# Minibinder design against a Pseudovibrio YceI-like protein

The target is a lipid/polyisoprenoid-binding YceI-like domain-containing protein from Pseudovibrio.

Target sequence: MSSFNSLRAAGLLAVSLIVSTPALAMDWTVNSEKSSLSFETTQNGQPLTGTFGTWDAAISLDPNTPETGSIEATISTGSADTGNGQINGTLTSDAWFNSSAYPDAVFSSDEIVATTGNRYEARGTLTIRGISVPLTLPFTLSVEGDEAHATAQVALMRSSFEMGQDISADTVPDKVAVTLDLWATR

Starting binder sequence: DDYYYNYDEELYNDLYKFFKDEFGMSAREFSRFLEENGLWDVYREYADDDDYDDAFYYMLARLLAVYLSQ

The two are predicted to dock like this:
């Protein structure tokens, strides 16, 4: 009489298993507290710097076979912080990032290659304001144990994304310097 | 050290501005023109050239040939 109840309880428990997948050995997790993504420009000849407070990257990279790797970085455009609330509000506005319509800027690699020494190139596409532009991101990489440190510096042309086109290049230059300092673990 | 910015964004931007000024293309239209015609890989090949003027001239000639054939 009691064997019927035992069989049903066992069957229900078997259905409840949750499967988790292990992380791949060459998947890197960004340490947001040690990392920074910043930009530098001028306004009327005065230095203007900012950071993005919210960004991440999905990174699959074996330094010995970089061609098998991939990078996808997602940057919250609304997280831009210059230390000036009025400038921050301008940066998210329709003429600049247009963050309400385009909350994210995205870099996606097509190819990653080693160049010389600890130097690499991530060749891909940067999308801002829904406009995609080819970008080669040269970077350095050092790996110690399960920690990686990458640095990159690029210049971007804001007119390629139609950003701030009502403001002359004499007021805010077309060229914007971007610096990445990225720490990651596996 | 001897790491430097490549001029790839400047090259792209100058090509875009040529097509904007001569044909009225928006930045979105220029990006789509390159993508739809398989010109991204061609662009990357020329962008690796050490001579900016050669990269610009050859890439511009290639883009014009494709654009004017449509």
């Amino acid at each position: 009489m009691s064997s019927f109840n035992s069989l049903r309880a066992a069957g229900l428990l078997a259905v409840s298993l949750i499967v988790s997948t292990p992380a791949l050995a060459m998947d890197w997790t960004v340490n947001s507290e040690k990392s920074s993504l910043s930009f530098e420009t001028t306004q009327n000849g005065q230095p203007l710097t900012g950071t993005f407070g919210t960004w991440d990257a999905a990174i699959s990279l074996d330094p010995n076979t970089p061609e098998t790797g991939s990078i996808e970085a997602t940057i919250s455009t609304g997280s831009a912080d210059t230390g000036n609330g009025q400038i921050n509000g301008t940066l998210t506005s329709d003429a600049w990032f247009n963050s309400s319509a385009y909350p994210d800027a995205v870099f996606s690699s097509d190819e990653i290659v080693a160049t010389t020494g600890n130097r690499y190139e991530a060749r891909g596409t940067l999308t801002i304001r829904g406009i995609s532009v080819p970008l080669t991101l040269p970077f350095t990489l050092s790996v110690e144990g399960d920690e990686a440190h990458a640095t990159a510096q690029v210049a971007l042309m804001r007119s390629s994304f139609e950003m701030g086109q009502d403001i002359s290049a004499d007021t805010v230059p077309d060229k914007v310097a971007v610096t990445l300092d990225l720490w990651a673990t596996r | 050290d001897d790491y430097y910015y490549n001029y790839d964004e400047e090259l792209y931007n100058d090509l875009y501005k040529f097509f904007k000024d001569e044909f009225g293309m928006s930045a979105r239209e220029f990006s789509r023109f390159l993508e739809e015609n398989g010109l991204w890989d061609v662009y990357r090949e020329y962008a690796d050239d050490d001579d900016y003027d050669d990269a610009f001239y050859y890439m511009l000639a290639r883009l014009l040939a494709v654009y004017l054939s449509q």

All structures, and all verdicts on whether a swap helps, harms or maintains binding, are computed rather than measured.

## 1. S26R

The binder's Ser26, in a loop, only grazes the target's Glu162. Once S26R is made, the predicted interaction stays about the same. Arginine forms a salt bridge with Glu162, but such pairs often gain little when water competes for both charges. The starting binder remains the working design.

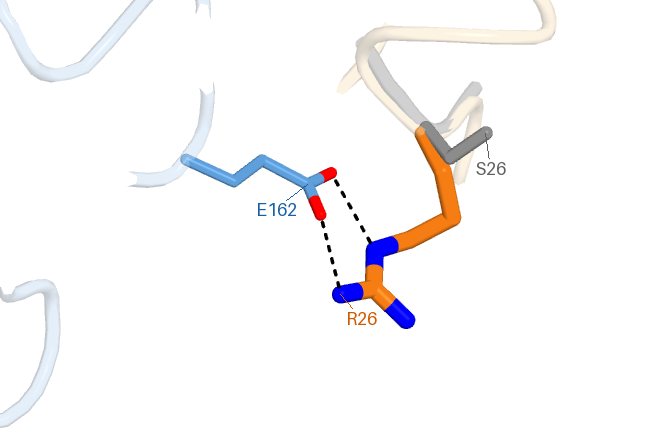
S26R beside Glu162, with the old side chain in gray, the new one in orange and the target in blue. Only one of the repeated predictions is pictured each time, with dashes for its possible hydrogen bonds; the text counts only contacts that most of the models share.

## 2. Y3F, Y5N, N6W, E9V

In the binder's opening loop, Tyr3 rests against target Arg119 and Pro138, while Tyr5 has no stable contact. In helix 1, Asn6 brushes target Thr136 and Pro138, and Glu9 lies against Leu135 and Leu156. Should the binder carry all four swaps, its affinity is predicted to rise, and this candidate becomes the working design.

The new residues gather along a target strand. Phe3 covers Gln153, Val154, Ala155 and Ala177, and Asn5 hydrogen-bonds to the Ala155 backbone. Trp6 and Val9 both meet Ala155 and Met157, with Trp6 also reaching Lys175. Covering this largely nonpolar surface and removing a charge beside the leucines probably helps, though no single swap can be credited.

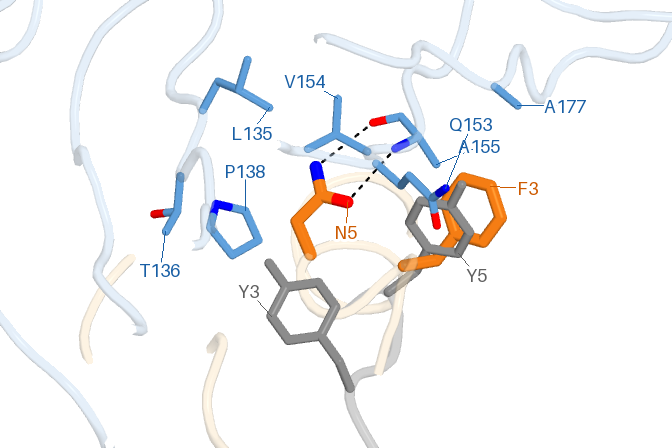
Y3F and Y5N near target Pro138, Gln153, Val154, Ala155 and Ala177, with the old binder laid onto the new pose.

## 3. N13Q

Asn13, in binder helix 1, sits against target Met157 and hydrogen-bonds to Ser160 and Asp174. All told, the N13Q variant is predicted to bind more weakly and is dropped. Glutamine keeps Met157 and bonds to Ser159 and Ser160, but loses Asp174, while binder Tyr16 loses its contacts with target Ser160 and Glu162. The longer side chain may fit less comfortably here.

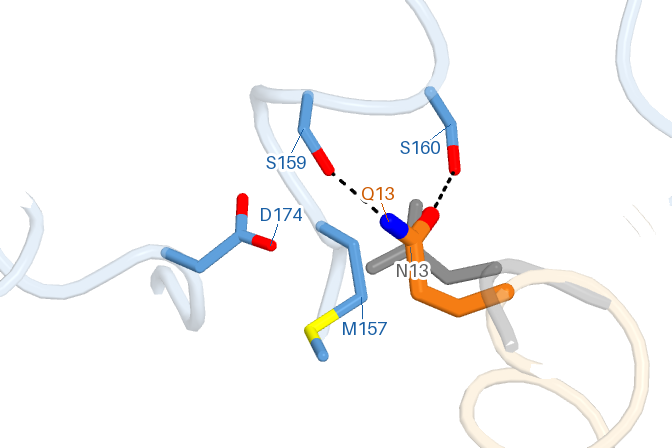
N13Q among target Met157, Ser159, Ser160 and Asp174.

## 4. V9M

The binder's Val9 contacts target Ala155 and Met157. With V9M in place, the modelled interaction is essentially preserved, and valine stays. Methionine reaches target Val133, Leu135 and Leu156, and its backbone bonds to that of Ala155. Binder residues 3 to 5 give up some packing, which may cancel the gain.

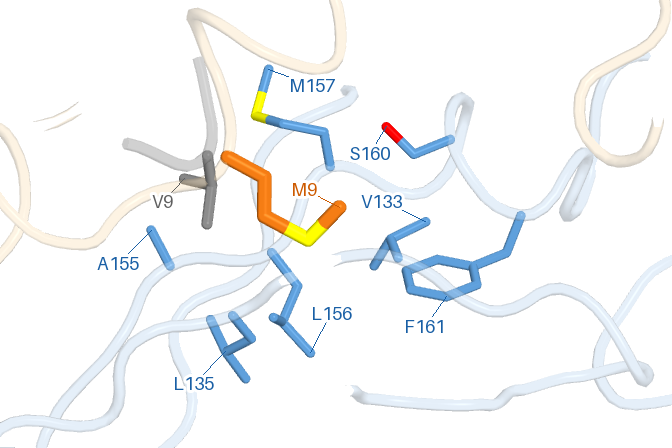
V9M with target Val133, Leu135, Ala155, Leu156 and Met157.

## 5. Y4K, W6E, V9Y, N13A

Binder Tyr4 leans on target Pro138. Trp6, Val9 and Asn13 all touch the target's Met157, with Asn13 adding hydrogen bonds nearby. Should the binder take these swaps, its affinity is expected to fall, so none is kept.

Lys4 finds no lasting partner, Glu6 trades broad packing for a salt bridge with target Lys175, and Ala13 has no polar side chain to offer. Tyr9 does fit against target Leu135, Ala155 and Leu156, but binder Lys17 loses its salt bridge to target Asp174. The combined losses probably outweigh the new contacts.

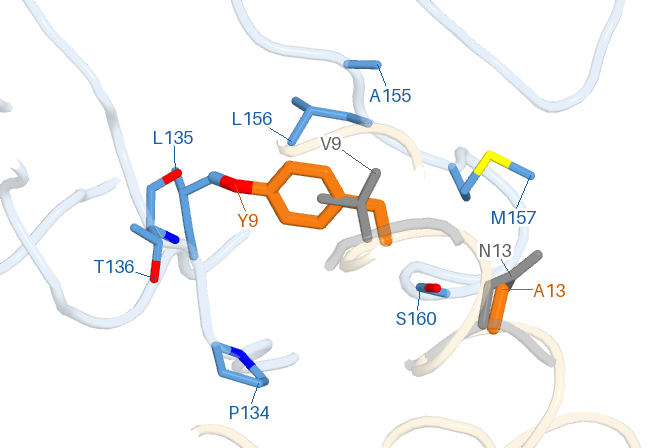
V9Y and N13A near target Leu135, Ala155, Leu156, Met157 and Ser160.

## 6. D2R, Y12R, R28T, S31A

Binder Asp2 skims target Gln153 and Val154, while Tyr12 lies on Val133, Pro134 and Ser160. From helix 2, Arg28 and Ser31 hydrogen-bond to the target's backbone at Arg129, Gly130 and Ser132. Overall, this variant is predicted to bind far more weakly and is discarded. No reliable pose emerges, so new contacts cannot be read. Removing an aromatic ring and shortening or stripping the hydrogen-bond donors together is a plausible cause.

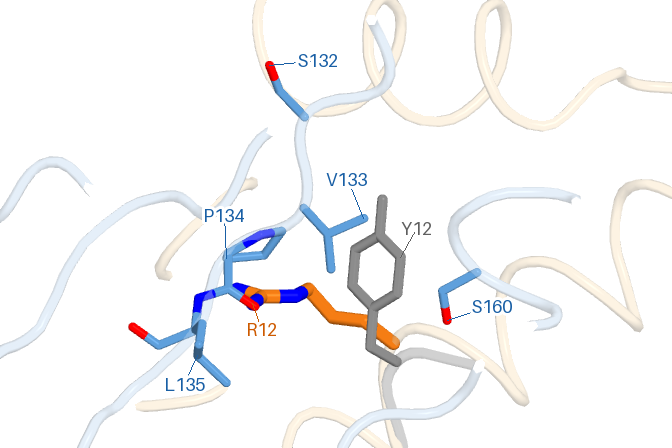
Y12R near target Val133, Pro134 and Ser160, with the variant laid onto the earlier design's pose.

## 7. F3Y, Y12H, N13Q, Y16L

Binder Phe3 covers the target strand around Val154. Along helix 1, Tyr12, Asn13 and Tyr16 all touch target Ser160, and Tyr16 also bonds to Glu162. Once these swaps are made, the predicted interaction is undermined, and the working design stands.

Tyr3 merely brushes target Pro138, His12 keeps Val133 and Pro134 but loses Ser160, and Leu16 has no consistent contact. Gln13 behaves as in candidate 3, and the bridge from binder Lys17 to target Asp174 disappears. N13Q was unfavorable alone, so it may explain much of the decline.

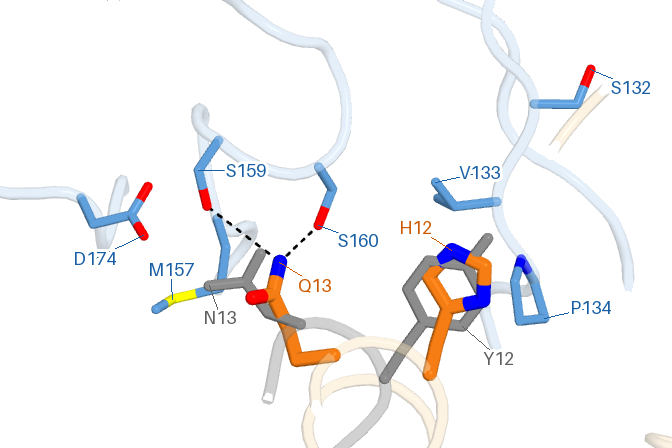
N13Q and Y12H with target Val133, Pro134, Met157, Ser159 and Ser160.

## 8. D1L, D2A, E10H, A27L

Binder Asp1 pairs with target Arg119, whereas Asp2 and Glu10 make only glancing contact. Ala27, in helix 2, nestles against target Ile131 and Glu162 and bonds to the latter through its backbone. Should the binder carry this set, its predicted affinity drops sharply, and the set is rejected. The complex has no dependable pose. Leucine may crowd a spot that suits alanine, although the lost acidic residues could also matter.

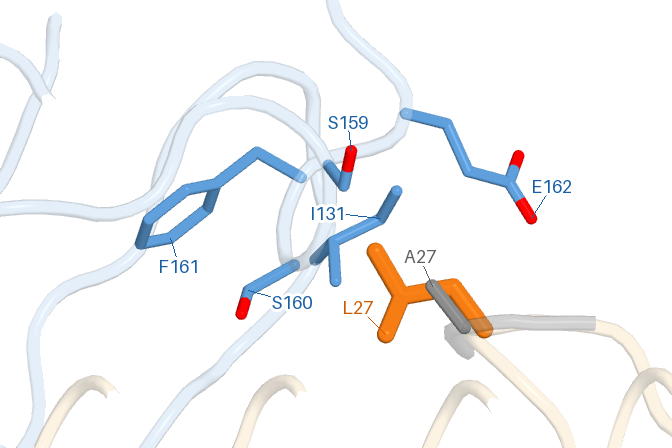
A27L near target Ile131 and Glu162, with the variant laid onto the earlier design's pose.

## 9. D2S

The binder's Asp2 lies at the fringe of target Gln153 and Val154. All told, the D2S variant is computed to bind about as well, and it is not adopted. Serine makes no persistent contact, suggesting that this position contributes little.

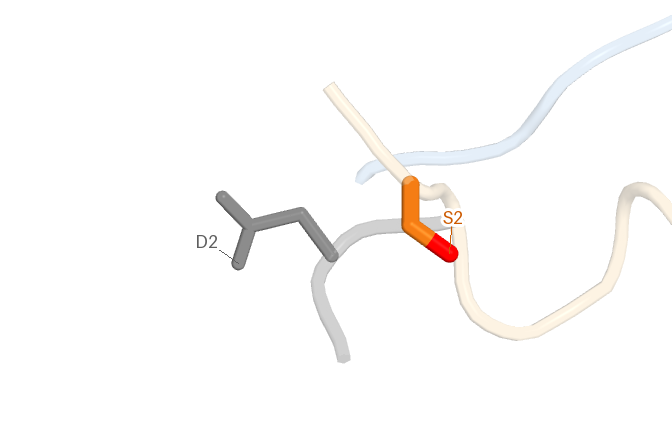
D2S, with the old binder laid onto the new pose and no target residue close enough to draw.

## 10. D8E, Y12W, A27E, R44K

Binder Asp8 hydrogen-bonds to target Thr136, Tyr12 covers Val133 and Pro134, and Ala27 adjoins Ile131 and Glu162. Arg44, in helix 3, forms a salt bridge with target Asp110 and bonds to the Gly124 backbone. With all four replaced, the modelled interaction is greatly weakened, and the candidate is set aside.

There is no trustworthy pose to inspect. Glu27 would put a larger, negative side chain beside the target's Glu162, and lysine may not reproduce arginine's bonding at position 44. Neither explanation is tested separately.

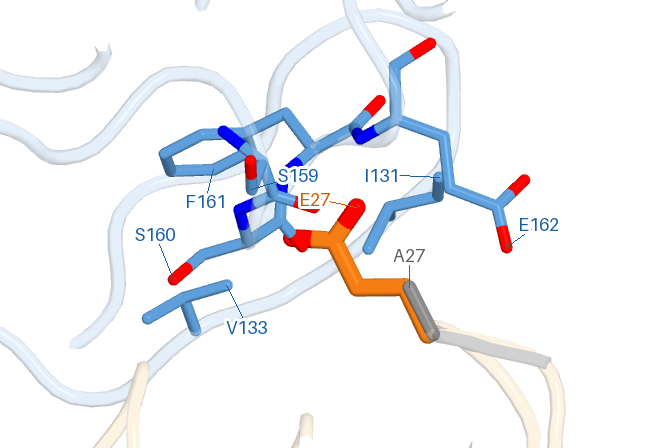
A27E near target Ile131 and Glu162, with the variant laid onto the earlier design's pose.

## 11. F3Q

The binder's Phe3 spans target Gln153, Val154, Ala155 and Ala177. Should the binder carry F3Q, its affinity is expected to hold roughly steady, so phenylalanine is retained. Glutamine only skims Gln153 and Val154. Binder Glu10 meanwhile gains packing on target Met157 and a salt bridge with Lys175, which may compensate for the ring.

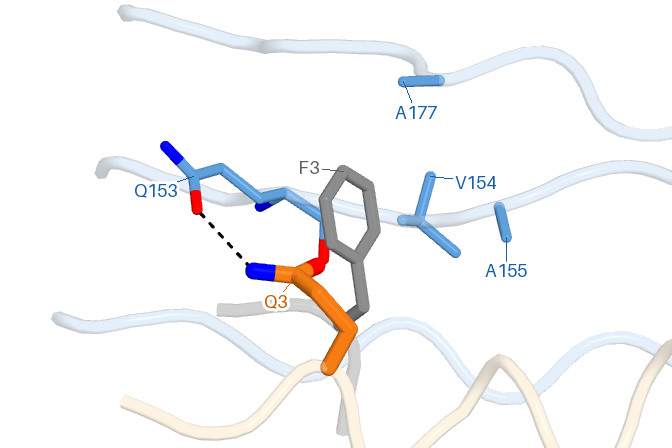
F3Q beside target Gln153, Val154, Ala155 and Ala177.

## 12. D1N, F3N, D8L, A27L

Binder Asp1 and Asp8 make polar contacts with target Arg119 and Thr136, respectively. Phe3 lies over the strand around target Val154, and Ala27 against Ile131 and Glu162. Taken together, these swaps are predicted to weaken binding severely, and none goes forward. No convincing pose is found. Enlarging Ala27 is again a suspect, as in candidates 8 and 10, but the loss of the aspartates may contribute.

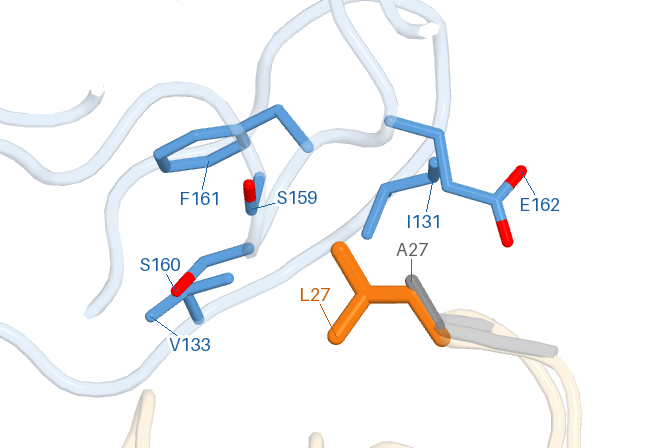
A27L near target Ile131, Phe161 and Glu162, with the variant laid onto the earlier design's pose.

## 13. F3R

In the working design, Phe3 still rests on the target's Gln153 to Ala155 and Ala177. Once F3R is made, the predicted interaction is largely unchanged, and the swap is left out. Arginine hardly reaches Gln153, while binder Glu10 settles against target Met157 and Lys175. Together with F3Q, this suggests that the ring is dispensable despite its broad contact.

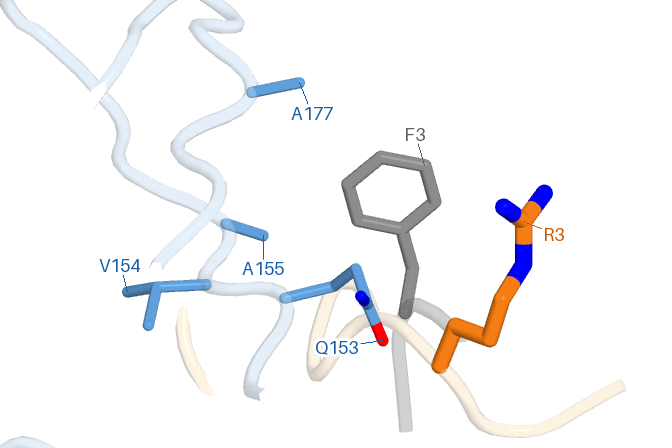
F3R beside target Gln153, Val154, Ala155 and Ala177.

## 14. W40F

Trp40, in binder helix 3, presses against target Ser132, Val133 and Pro134. Should the binder carry W40F, its affinity is predicted to increase, and this candidate becomes the working design.

Phenylalanine keeps Ser132 and Pro134 but lets go of Val133. Binder Asn13 gains a bond to target Ser159 and loses those to Asp174 and the Ser160 backbone, so these last were evidently not essential. The smaller ring may seat more easily on the strand, but the contacts do not clearly explain the gain.

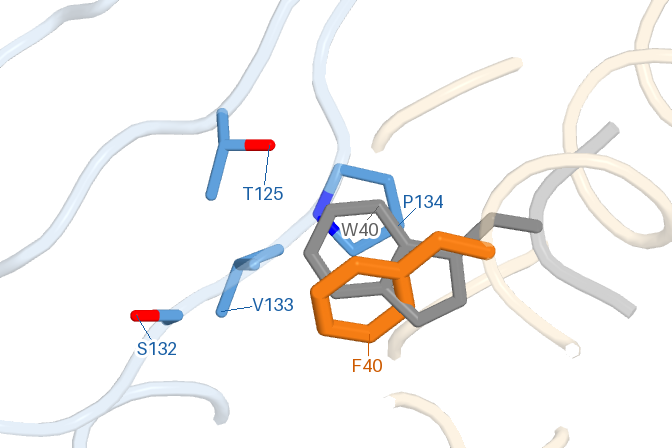
W40F with target Thr125, Ser132, Val133 and Pro134.

## 15. Y4E

Tyr4, in the binder's opening loop, rests on target Pro138. All told, the Y4E variant is expected to bind no differently to any clear degree, and tyrosine stays. Glutamate keeps the Pro138 contact and adds a salt bridge to target Arg119. As with S26R, a charge pair from a probably exposed loop seems to add little.

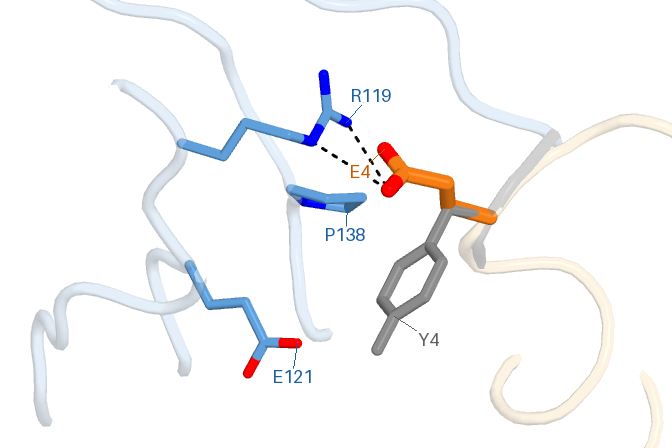
Y4E near target Arg119, Glu121 and Pro138.

## 16. Y16N

Tyr16, in binder helix 1, now only brushes target Ser159, Ser160 and Glu162. Once Y16N is made, the modelled interaction weakens, and the swap is not kept. Asparagine still grazes the serines, but binder Lys17 loses its bridge to target Asp174, and binder Asp8 its bond to the target's Thr136 backbone. Tyrosine may help position the helix, and asparagine is also a poorer helix former.

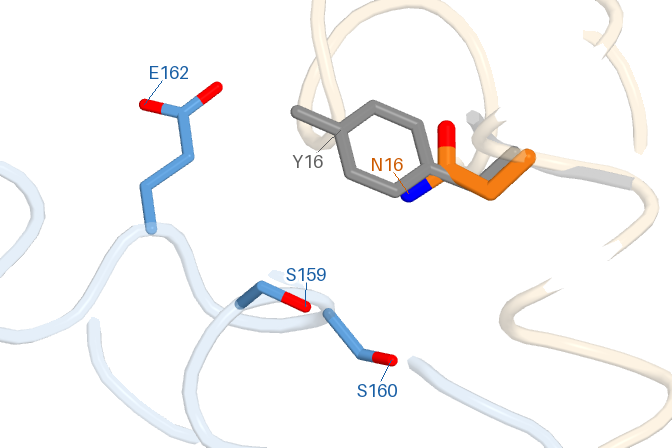
Y16N beside target Ser159, Ser160 and Glu162.

## The resulting design

The best design is candidate 14, which carries Y3F, Y5N, N6W, E9V and W40F. It is predicted to bind far better than the starting binder, and its interface is modelled with confidence.

Final binder sequence: DDFYNWYDVELYNDLYKFFKDEFGMSAREFSRFLEENGLFDVYREYADDDDYDDAFYYMLARLLAVYLSQ

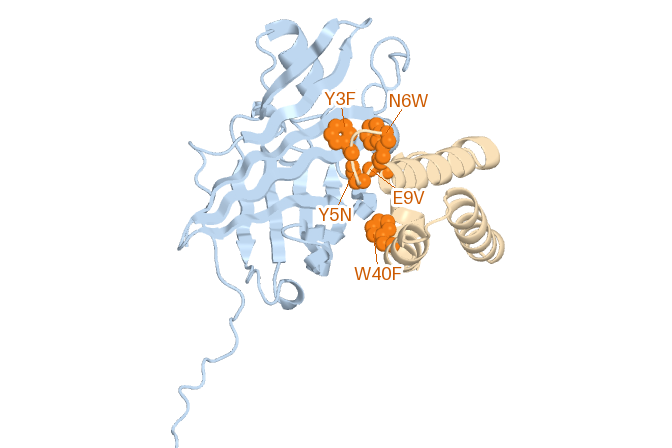
The whole final complex, with the target in pale blue, the binder in pale orange and the side chains that differ from the start as orange spheres.

## What the predictions favor

The predictions favor nonpolar cover for the target's exposed strands. Around target Ala155, Met157 and Lys175, the binder uses Trp6 and a hydrophobic residue at position 9, either valine or methionine, with Asn5 bonding to the strand's backbone. Those residues arrived as a group, so their separate value is uncertain. Around target Pro134, the binder uses the rings of Tyr12, Tyr43 and Phe40, where phenylalanine is preferred to tryptophan.

Near target Ser159 and Ser160, the binder does better with Asn13 than glutamine, and with Tyr16 than asparagine. Loss of the salt bridge from binder Lys17 to target Asp174 repeatedly accompanies weaker predicted binding. Binder Asp8, Arg28, Ser31 and Arg44 hydrogen-bond to the target's backbone and look worth keeping, as does the small Ala27, although all were changed only in combinations.

Binder positions 2, 3, 4 and 26 tolerate the single swaps tried, and new salt bridges from 4 or 26 bring no clear predicted gain. The main things to avoid are bulk or negative charge at position 27, beside target Ile131 and Glu162, and replacing several established contacts at once.